A single leucine, exposed on a loop late in the target's chain, is the most distinctive feature of this site. The target is a MoaD/ThiS family protein from Bryobacterales, a family of small sulfur carriers with a ubiquitin-like fold. Both the structures and the outcomes below were computed with a structure prediction model; nothing was measured in a laboratory.

Target sequence: MAVVYIPALLRPIVGREQVEVEAGSVRQIIDRLEELYPGVRERLVDGARLRSGVSVAIDGEVETLGILASVPPSSEVHFVLALSGG

Starting binder sequence: SARLKRKIRDMLDIIADDAAKVEDEEARREKFKEDIVAGSEALANKYPSKKEAFDNFKNALVALANDKDVELTSDVIRSHLKEHADILFARLDQ

The predicted pose of the binder on its target:
């Protein structure tokens, strides 16, 4: 299981500060979040990439590989959405 | 570095696993190609001194995906990923 911390910009969709989901790839985690909270994928992903201005950090480290990064069991996942409008 | 290579290997396993879930062969080729391009370009952007190595890796696997004379099965994907990852990692060690 991994703990996903929900950024403020996604709170209208999710309604929680954190969600626990099965660990796996970041793509799998986003798909699991989408199943629970329709609309989340649209805010985070564009095809095989995180949307412009979106970053993912795993255990405090930003991942270059985005949705193709692996998330170990018991990891903490943060999605960071930039306000700059990129 | 050993950490970068581990992250790349984990990514390639994810790409292979996710491609294997796609039953339609044409759709599988497109998903595989999309993932390879996304991952390779992210790495090339992060490590510009190694861009050529990542681009060569990308181009070889895109050519595989476009080769209609090859059935893009899970075994073919994994075998070619291993072959080209070994080449990539040798170049990264320079």
């Amino acid at each position: 299981m991994a703990v996903v911390y929900i950024p403020a910009l996604l709170r209208p969709i999710v309604g929680r500060e954190q969600v626990e989901v099965e660990a796996g790839s970041v793509r799998q985690i986003i798909d699991r979040l989408e199943e629970l909270y329709p609309g989340v994928r649209e805010r985070l992903v564009d095809g095989a990439r995180l949307r412009s201005g979106v970053s993912v950090a795993i255990d405090g480290e930003v991942e270059t590989l985005g949705i193709l990064a692996s998330v170990p069991p018991s990891s903490e996942v943060h999605f960071v959405l930039a306000l700059s409008g990129g | 570095s050993a950490r970068l290579k581990r992250k790349i290997r984990d990514m390639l396993d994810i790409i292979a696993d996710d491609a294997a879930k796609v039953e339609d062969e044409e759709a599988r080729r497109e998903k595989f190609k999309e993932d390879i391009v996304a991952g390779s370009e992210a790495l090339a952007n992060k490590y510009p001194s190694k861009k050529e190595a990542f681009d060569n890796f990308k181009n070889a696997l895109v050519a595989l995906a476009n080769d209609k004379d090859v059935e893009l099965t899970s075994d073919v994907i994994r075998s070619h990923l291993k072959e080209h990852a070994d080449i990539l990692f040798a170049r990264l060690d320079q």

That leucine is the target's L68. In the starting model, the binder laid two helices across it. M11, I14 and I15 from the first helix and D35 from the second all touched L68. Charged pairs ringed this greasy center: the binder's R3 with the target's E61, K7 with E61 and E63, D18 and D35 with R27, and E41 with R49. Further along the second helix, L43 met the target's L65, K46 lay against T64, and E34 and A38 rested near A48. One binder residue looked out of place, since K31 sat close to the target's R27, positive beside positive.

## Variant 1: I15E/E41Y

In the I15E/E41Y variant, the predicted interaction with the target was severely weakened, and the parent stayed the starting design. I15 had packed against L68, and E41 had paired with R49. The model no longer settled on a docked arrangement, so the new contacts could not be read. A likely factor was the negative charge that E15 would bring to a nonpolar contact, although the two swaps were not separated.

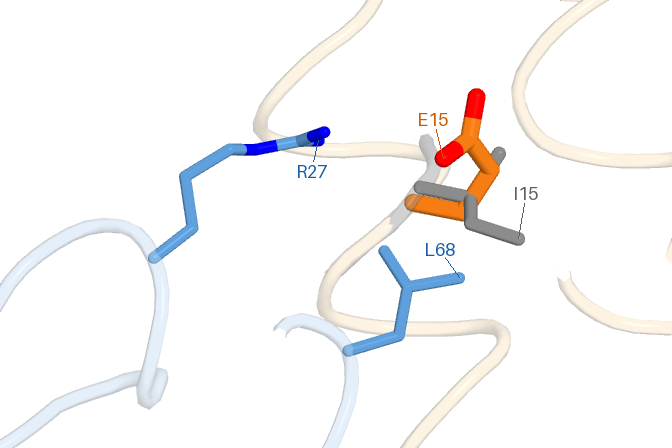
Close-up of I15E laid onto the earlier design's pose, with the old side chain in gray, the new one in orange, and the target's R27 and L68 in blue. These views use one predicted model apiece and draw its polar contacts as dashes; the text goes by what most predictions agree on, which may be fewer bonds.

## Variant 2: M11Q/V37I

In the presence of M11Q/V37I, predicted binding to the target appeared greatly diminished, and the parent was kept. M11, on the first helix, had covered both L65 and L68, while V37 on the second only grazed R49. No reliable pose emerged. Q11 is similar in length to methionine but polar, which probably suits two leucines poorly; V37I was the milder change, though its share remained untested.

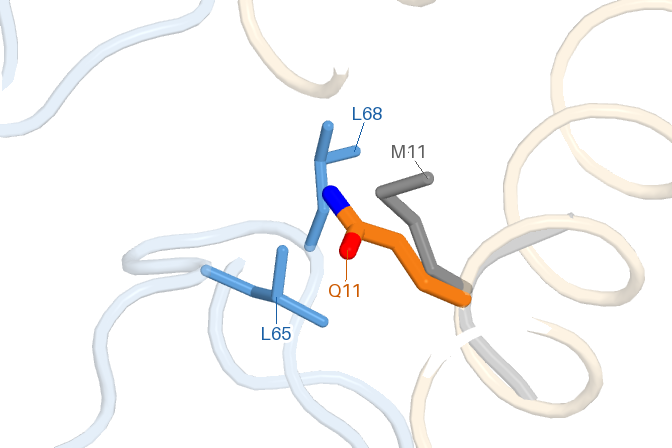
Close-up of M11Q laid onto the earlier design's pose, near the target's L65 and L68.

## Variant 3: K31T/D35Y

K31T/D35Y, within the binding region of the binder, strongly disfavored predicted binding to the target, so neither swap was carried forward. K31 had been the lysine crowding R27. D35, one helical turn further on, had formed a salt bridge with that same arginine while also touching L68. With Y35 in place, the negative charge facing R27 was gone, which may have mattered more than losing the lysine. The docked pose was too uncertain to show what replaced these contacts.

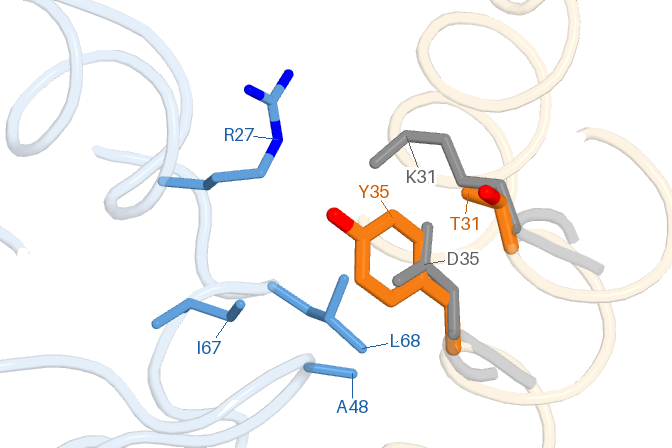
Close-up of K31T and D35Y, with the target's R27, A48, I67 and L68.

## Variant 4: K7Q/I14M/D35L/A38L

Applied to this binder, K7Q/I14M/D35L/A38L was predicted to be highly detrimental to binding the target, and the parent did not change. K7 had paired with E61 and E63, I14 had packed on S25, L68 and S70, D35 had held R27, and A38 had fitted against A48 and R49. Two of these swaps removed charges that had opposite partners on the target, a plausible source of the loss. With four changes at once and no dependable pose, the blame could not be divided.

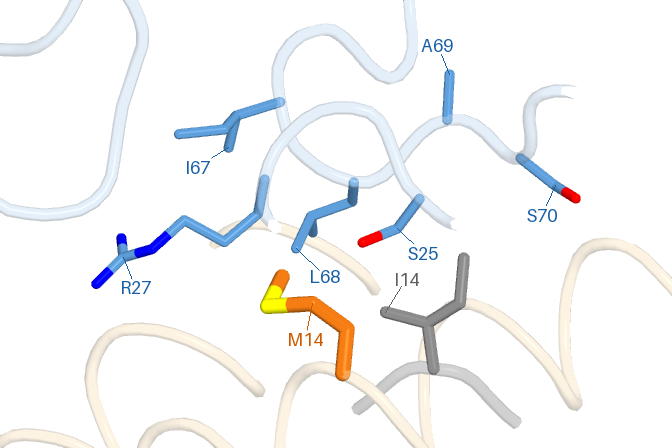
Close-up of I14M, with the target's S25, R27, I67, L68, A69 and S70.

## Variant 5: K31M/D67N

In the K31M/D67N variant, the predicted interaction with the target was strengthened, and both swaps entered the parent. M31 kept only a light contact with R27, but it no longer set a positive charge beside that arginine. Relief of this repulsion is a reasonable explanation. D67 lay on a loop away from the interface and had no steady target contact before or after, so any contribution from D67N was not visible in the contacts.

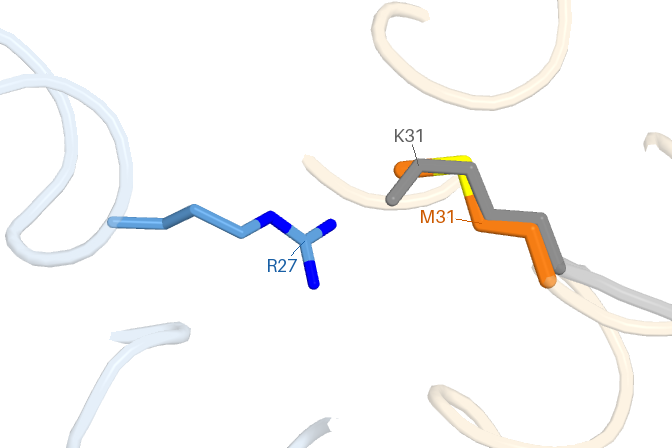
Close-up of K31M, with the target's R27.

## Variant 6: D13K/F54Y

In the presence of D13K/F54Y, binding to the target appeared enhanced in the model, and these swaps joined the parent too. Neither position touched the target, before or after: D13 was on the first helix, and F54 on the third. The contacts therefore did not explain the gain. One possibility is longer-range charge, because the target has more acidic than basic residues and D13K turned a negative side chain positive.

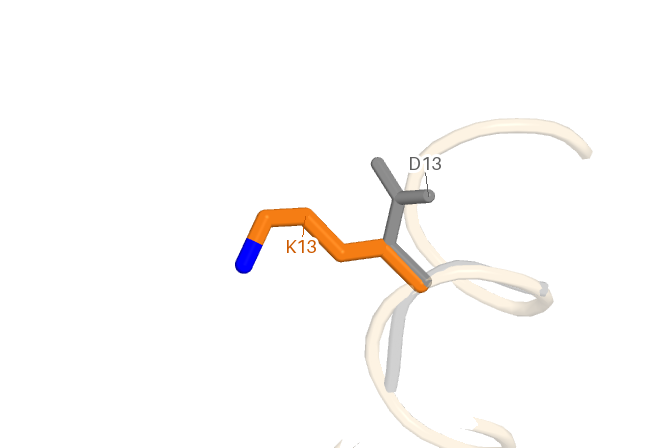
Close-up of D13K, with no target residue close enough to be drawn.

## Variant 7: N66D/D69G

N66D/D69G had a neutral influence on predicted binding to the target, and the parent was left as it was. N66 sat in the third helix and D69 in the loop after it, both clear of the target in either version. One swap added a negative charge and the other removed one, leaving the binder's overall charge about the same, in keeping with the flat result.

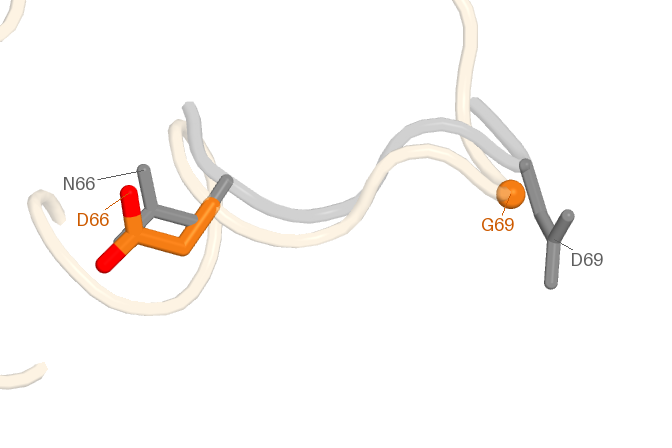
Close-up of N66D and D69G, with no target residue close enough to be drawn.

## Variant 8: R3A/D10Q/I14V/E34Q

Applied to this binder, R3A/D10Q/I14V/E34Q was predicted to be highly detrimental to binding the target, and none of it was kept. Here the new contacts could be read. A3 lost the salt bridge with E61, Q10 only brushed S70, and the shorter V14 still met S25 and L68 but not S70. E34 had touched A48 lightly, and Q34 did the same. A38 also lost its contact with A48. The combined thinning of the first helix's contacts probably counted, but no single swap could be held responsible.

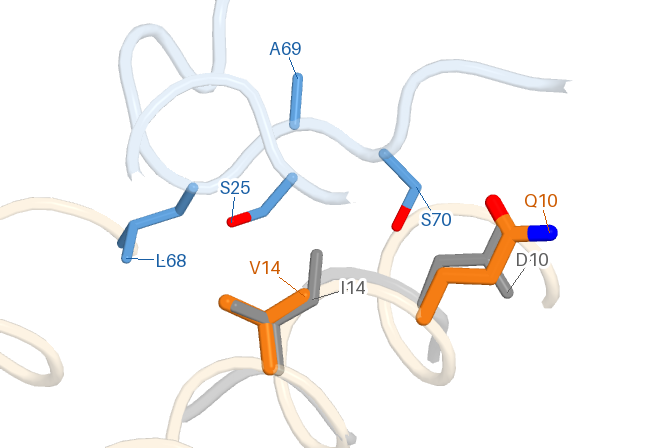
Close-up of D10Q and I14V, with the target's S25, L68, A69 and S70.

## Variant 9: R3E/I14F

In the R3E/I14F variant, the predicted interaction with the target was severely weakened, and the parent stood. E3 no longer paired with E61; two negative side chains would be expected to repel. The larger, aromatic F14 reached G24, S25, Q28 and S70 but gave up its packing on L68. Hydrogen bonds appeared from D10 to S70 and from D18 to Q28, while A38 lost A48. The new contacts evidently did not make up for the losses in the model.

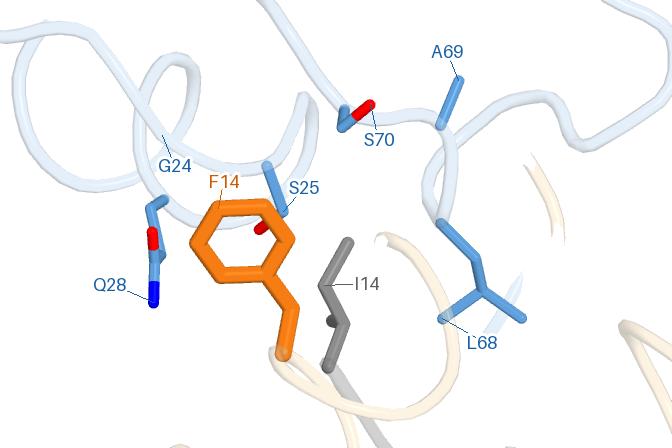
Close-up of I14F, with the target's G24, S25, Q28, L68, A69 and S70.

## Variant 10: D10R/L43A

In the presence of D10R/L43A, predicted binding to the target appeared greatly diminished, and the parent was retained. D10 had rested against S70, and L43, on the second helix, against L65. The pose became unreliable. Alanine is much smaller than leucine and would leave less nonpolar surface for L65, a likely part of the problem, but D10R also reversed a charge and was not tested apart.

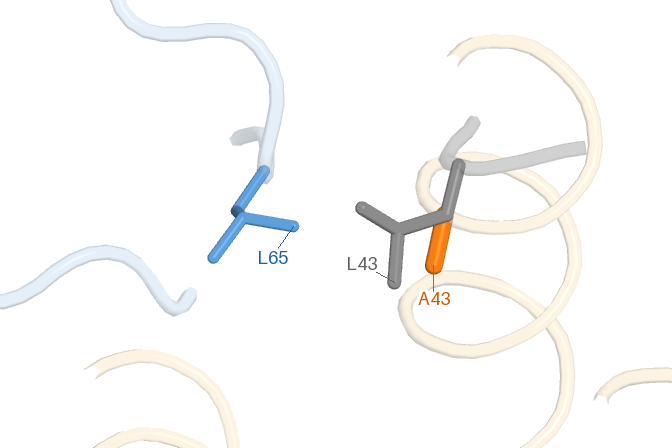
Close-up of L43A, with the target's L65.

## Variant 11: R3E/M11Y/I14A/D18E

R3E/M11Y/I14A/D18E, within the binding region of the binder, strongly disfavored predicted binding to the target, leaving the parent in place. The original residues had paired with E61 (R3), packed on L65 and L68 (M11), packed on S25, L68 and S70 (I14), and paired with R27 (D18). D18E at least preserved the charge. A14 offered far less nonpolar bulk than isoleucine, which could have weakened the center, but the lack of a trustworthy pose kept the four effects tangled.

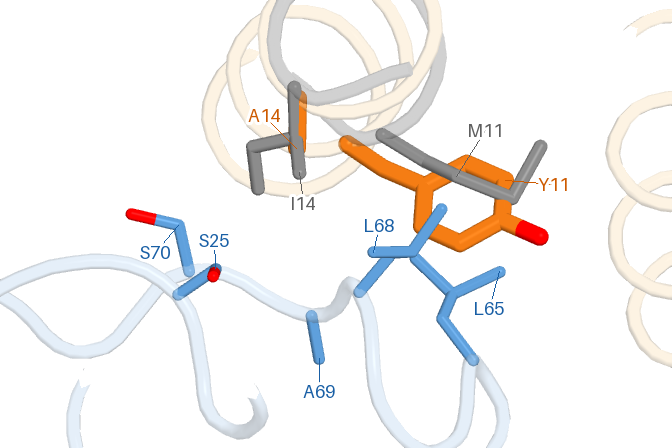
Close-up of M11Y and I14A, with the target's S25, L65, L68, A69 and S70.

## Variant 12: A38S/E41G

Applied to this binder, A38S/E41G was predicted to be detrimental to binding the target, a plain loss, and the parent was unchanged. S38 exchanged its packing on A48 and R49 for a hydrogen bond to the backbone of A48. G41 had no side chain with which to keep the salt bridge to R49, and losing that charge pair probably outweighed the new hydrogen bond.

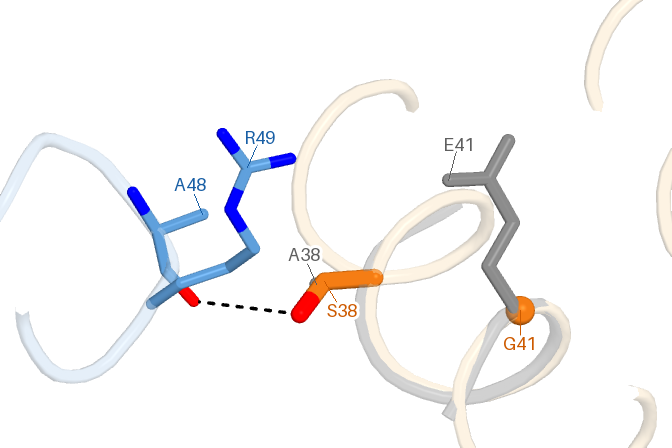
Close-up of A38S and E41G, with the target's A48 and R49.

## Variant 13: N66D/D69G/V70K/E83K

In the N66D/D69G/V70K/E83K variant, the predicted interaction with the target was strengthened, and all four swaps were carried forward. None of these positions, in the third helix, the following loop or the fourth helix, made steady contact with the target. N66D/D69G alone had been neutral on this same parent, so the gain depended on V70K, E83K or both. Their added positive charge may have favored the acidic target at a distance, though the contacts could not confirm it.

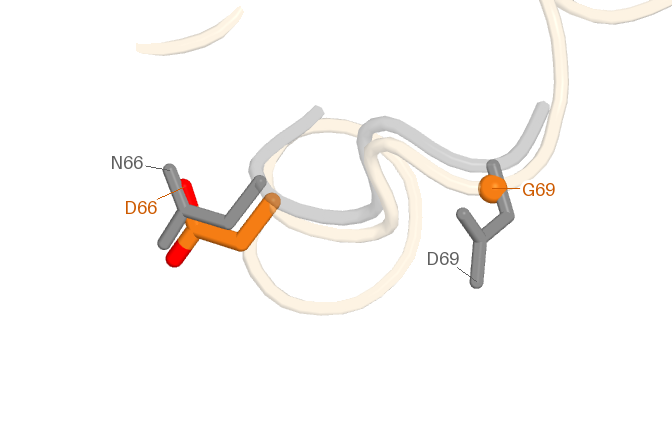
Close-up of N66D and D69G, with no target residue close enough to be drawn.

## Variant 14: K7A/D10E/M11R/I14K

In the presence of K7A/D10E/M11R/I14K, predicted binding to the target appeared greatly diminished, and the parent held. K7 had answered the charges of E61 and E63, D10 had touched S70, and M11 and I14 had formed much of the nonpolar cover over L68. R11 and K14 would place positive charges in that greasy patch, a probable reason for the loss. No firm pose was available to separate them from the other swaps.

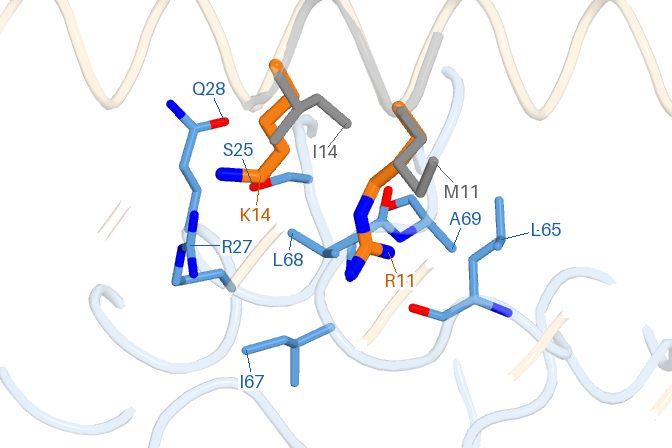
Close-up of M11R and I14K laid onto the earlier design's pose, with the target's S25, R27, Q28, L65, I67, L68 and A69.

## Variant 15: Y54F/N67D

Y54F/N67D had a neutral influence on predicted binding to the target, and the parent was not altered. Both swaps restored residues of the starting design, at positions that never touched the target. Undoing them together cost nothing appreciable, which suggests that the earlier gains owed more to K31M and D13K, although the background had changed since then.

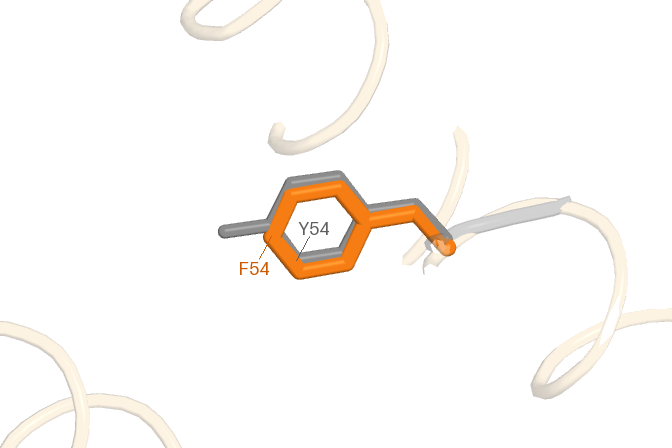
Close-up of Y54F, with no target residue close enough to be drawn.

## Variant 16: E41D/A42G

Applied to this binder, E41D/A42G was predicted to be highly detrimental to binding the target, and the parent remained. D41 kept the salt bridge with R49, so loss of that pair was not the explanation. G42 only skimmed T64, where A42 had packed, and D10 lost its contact with S70. Glycine also tends to loosen a helix, which may have contributed, but the shorter acid at 41 could not be excluded.

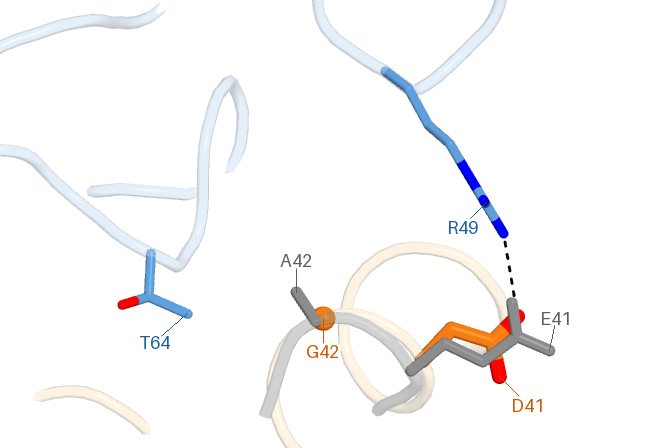
Close-up of E41D and A42G, with the target's R49 and T64.

## The final design

The best design overall was the parent that emerged from variant 13, carrying D13K, K31M, F54Y, N66D, D67N, D69G, V70K and E83K. Its predicted binding was far better than that of the starting design, and its modelled interface was confident.

Final binder sequence: SARLKRKIRDMLKIIADDAAKVEDEEARREMFKEDIVAGSEALANKYPSKKEAYDNFKNALVALADNKGKELTSDVIRSHLKKHADILFARLDQ

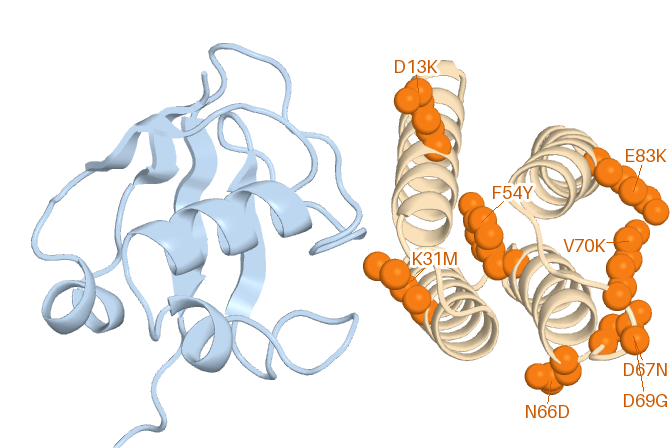
The whole final complex, with the target in pale blue, the binder in pale orange, and the side chains that differ from the start as orange spheres.

## What this target wants from a binder

The predictions favor a nonpolar center on the first helix, with M11, I14 and I15 covering the target's L68 and M11 also reaching L65. Polar or charged replacements there appeared only in losing variants, as did the valine, alanine, methionine and phenylalanine tried at 14, always alongside other swaps. L43 adds nonpolar cover at L65, and small A38 and A42 fit close to the target; leucine or serine at 38 and glycine at 42 came only with losses.

Around that center, the predictions favor charges opposite to the target's: positive R3 and K7 toward E61 and E63, and negative D18, D35 and E41 toward R27 and R49. Keeping the charge was not always enough, as D18E and E41D both sat in losing combinations. Beside R27, uncharged M31 looks better than lysine, but the threonine tried there came with D35Y and remains unresolved.

Away from the contacts, added lysines accompanied gains, tentatively through long-range attraction to an acidic target. What the predictions advise against is charge buried over L68, acids facing E61, and several contact residues changed at once.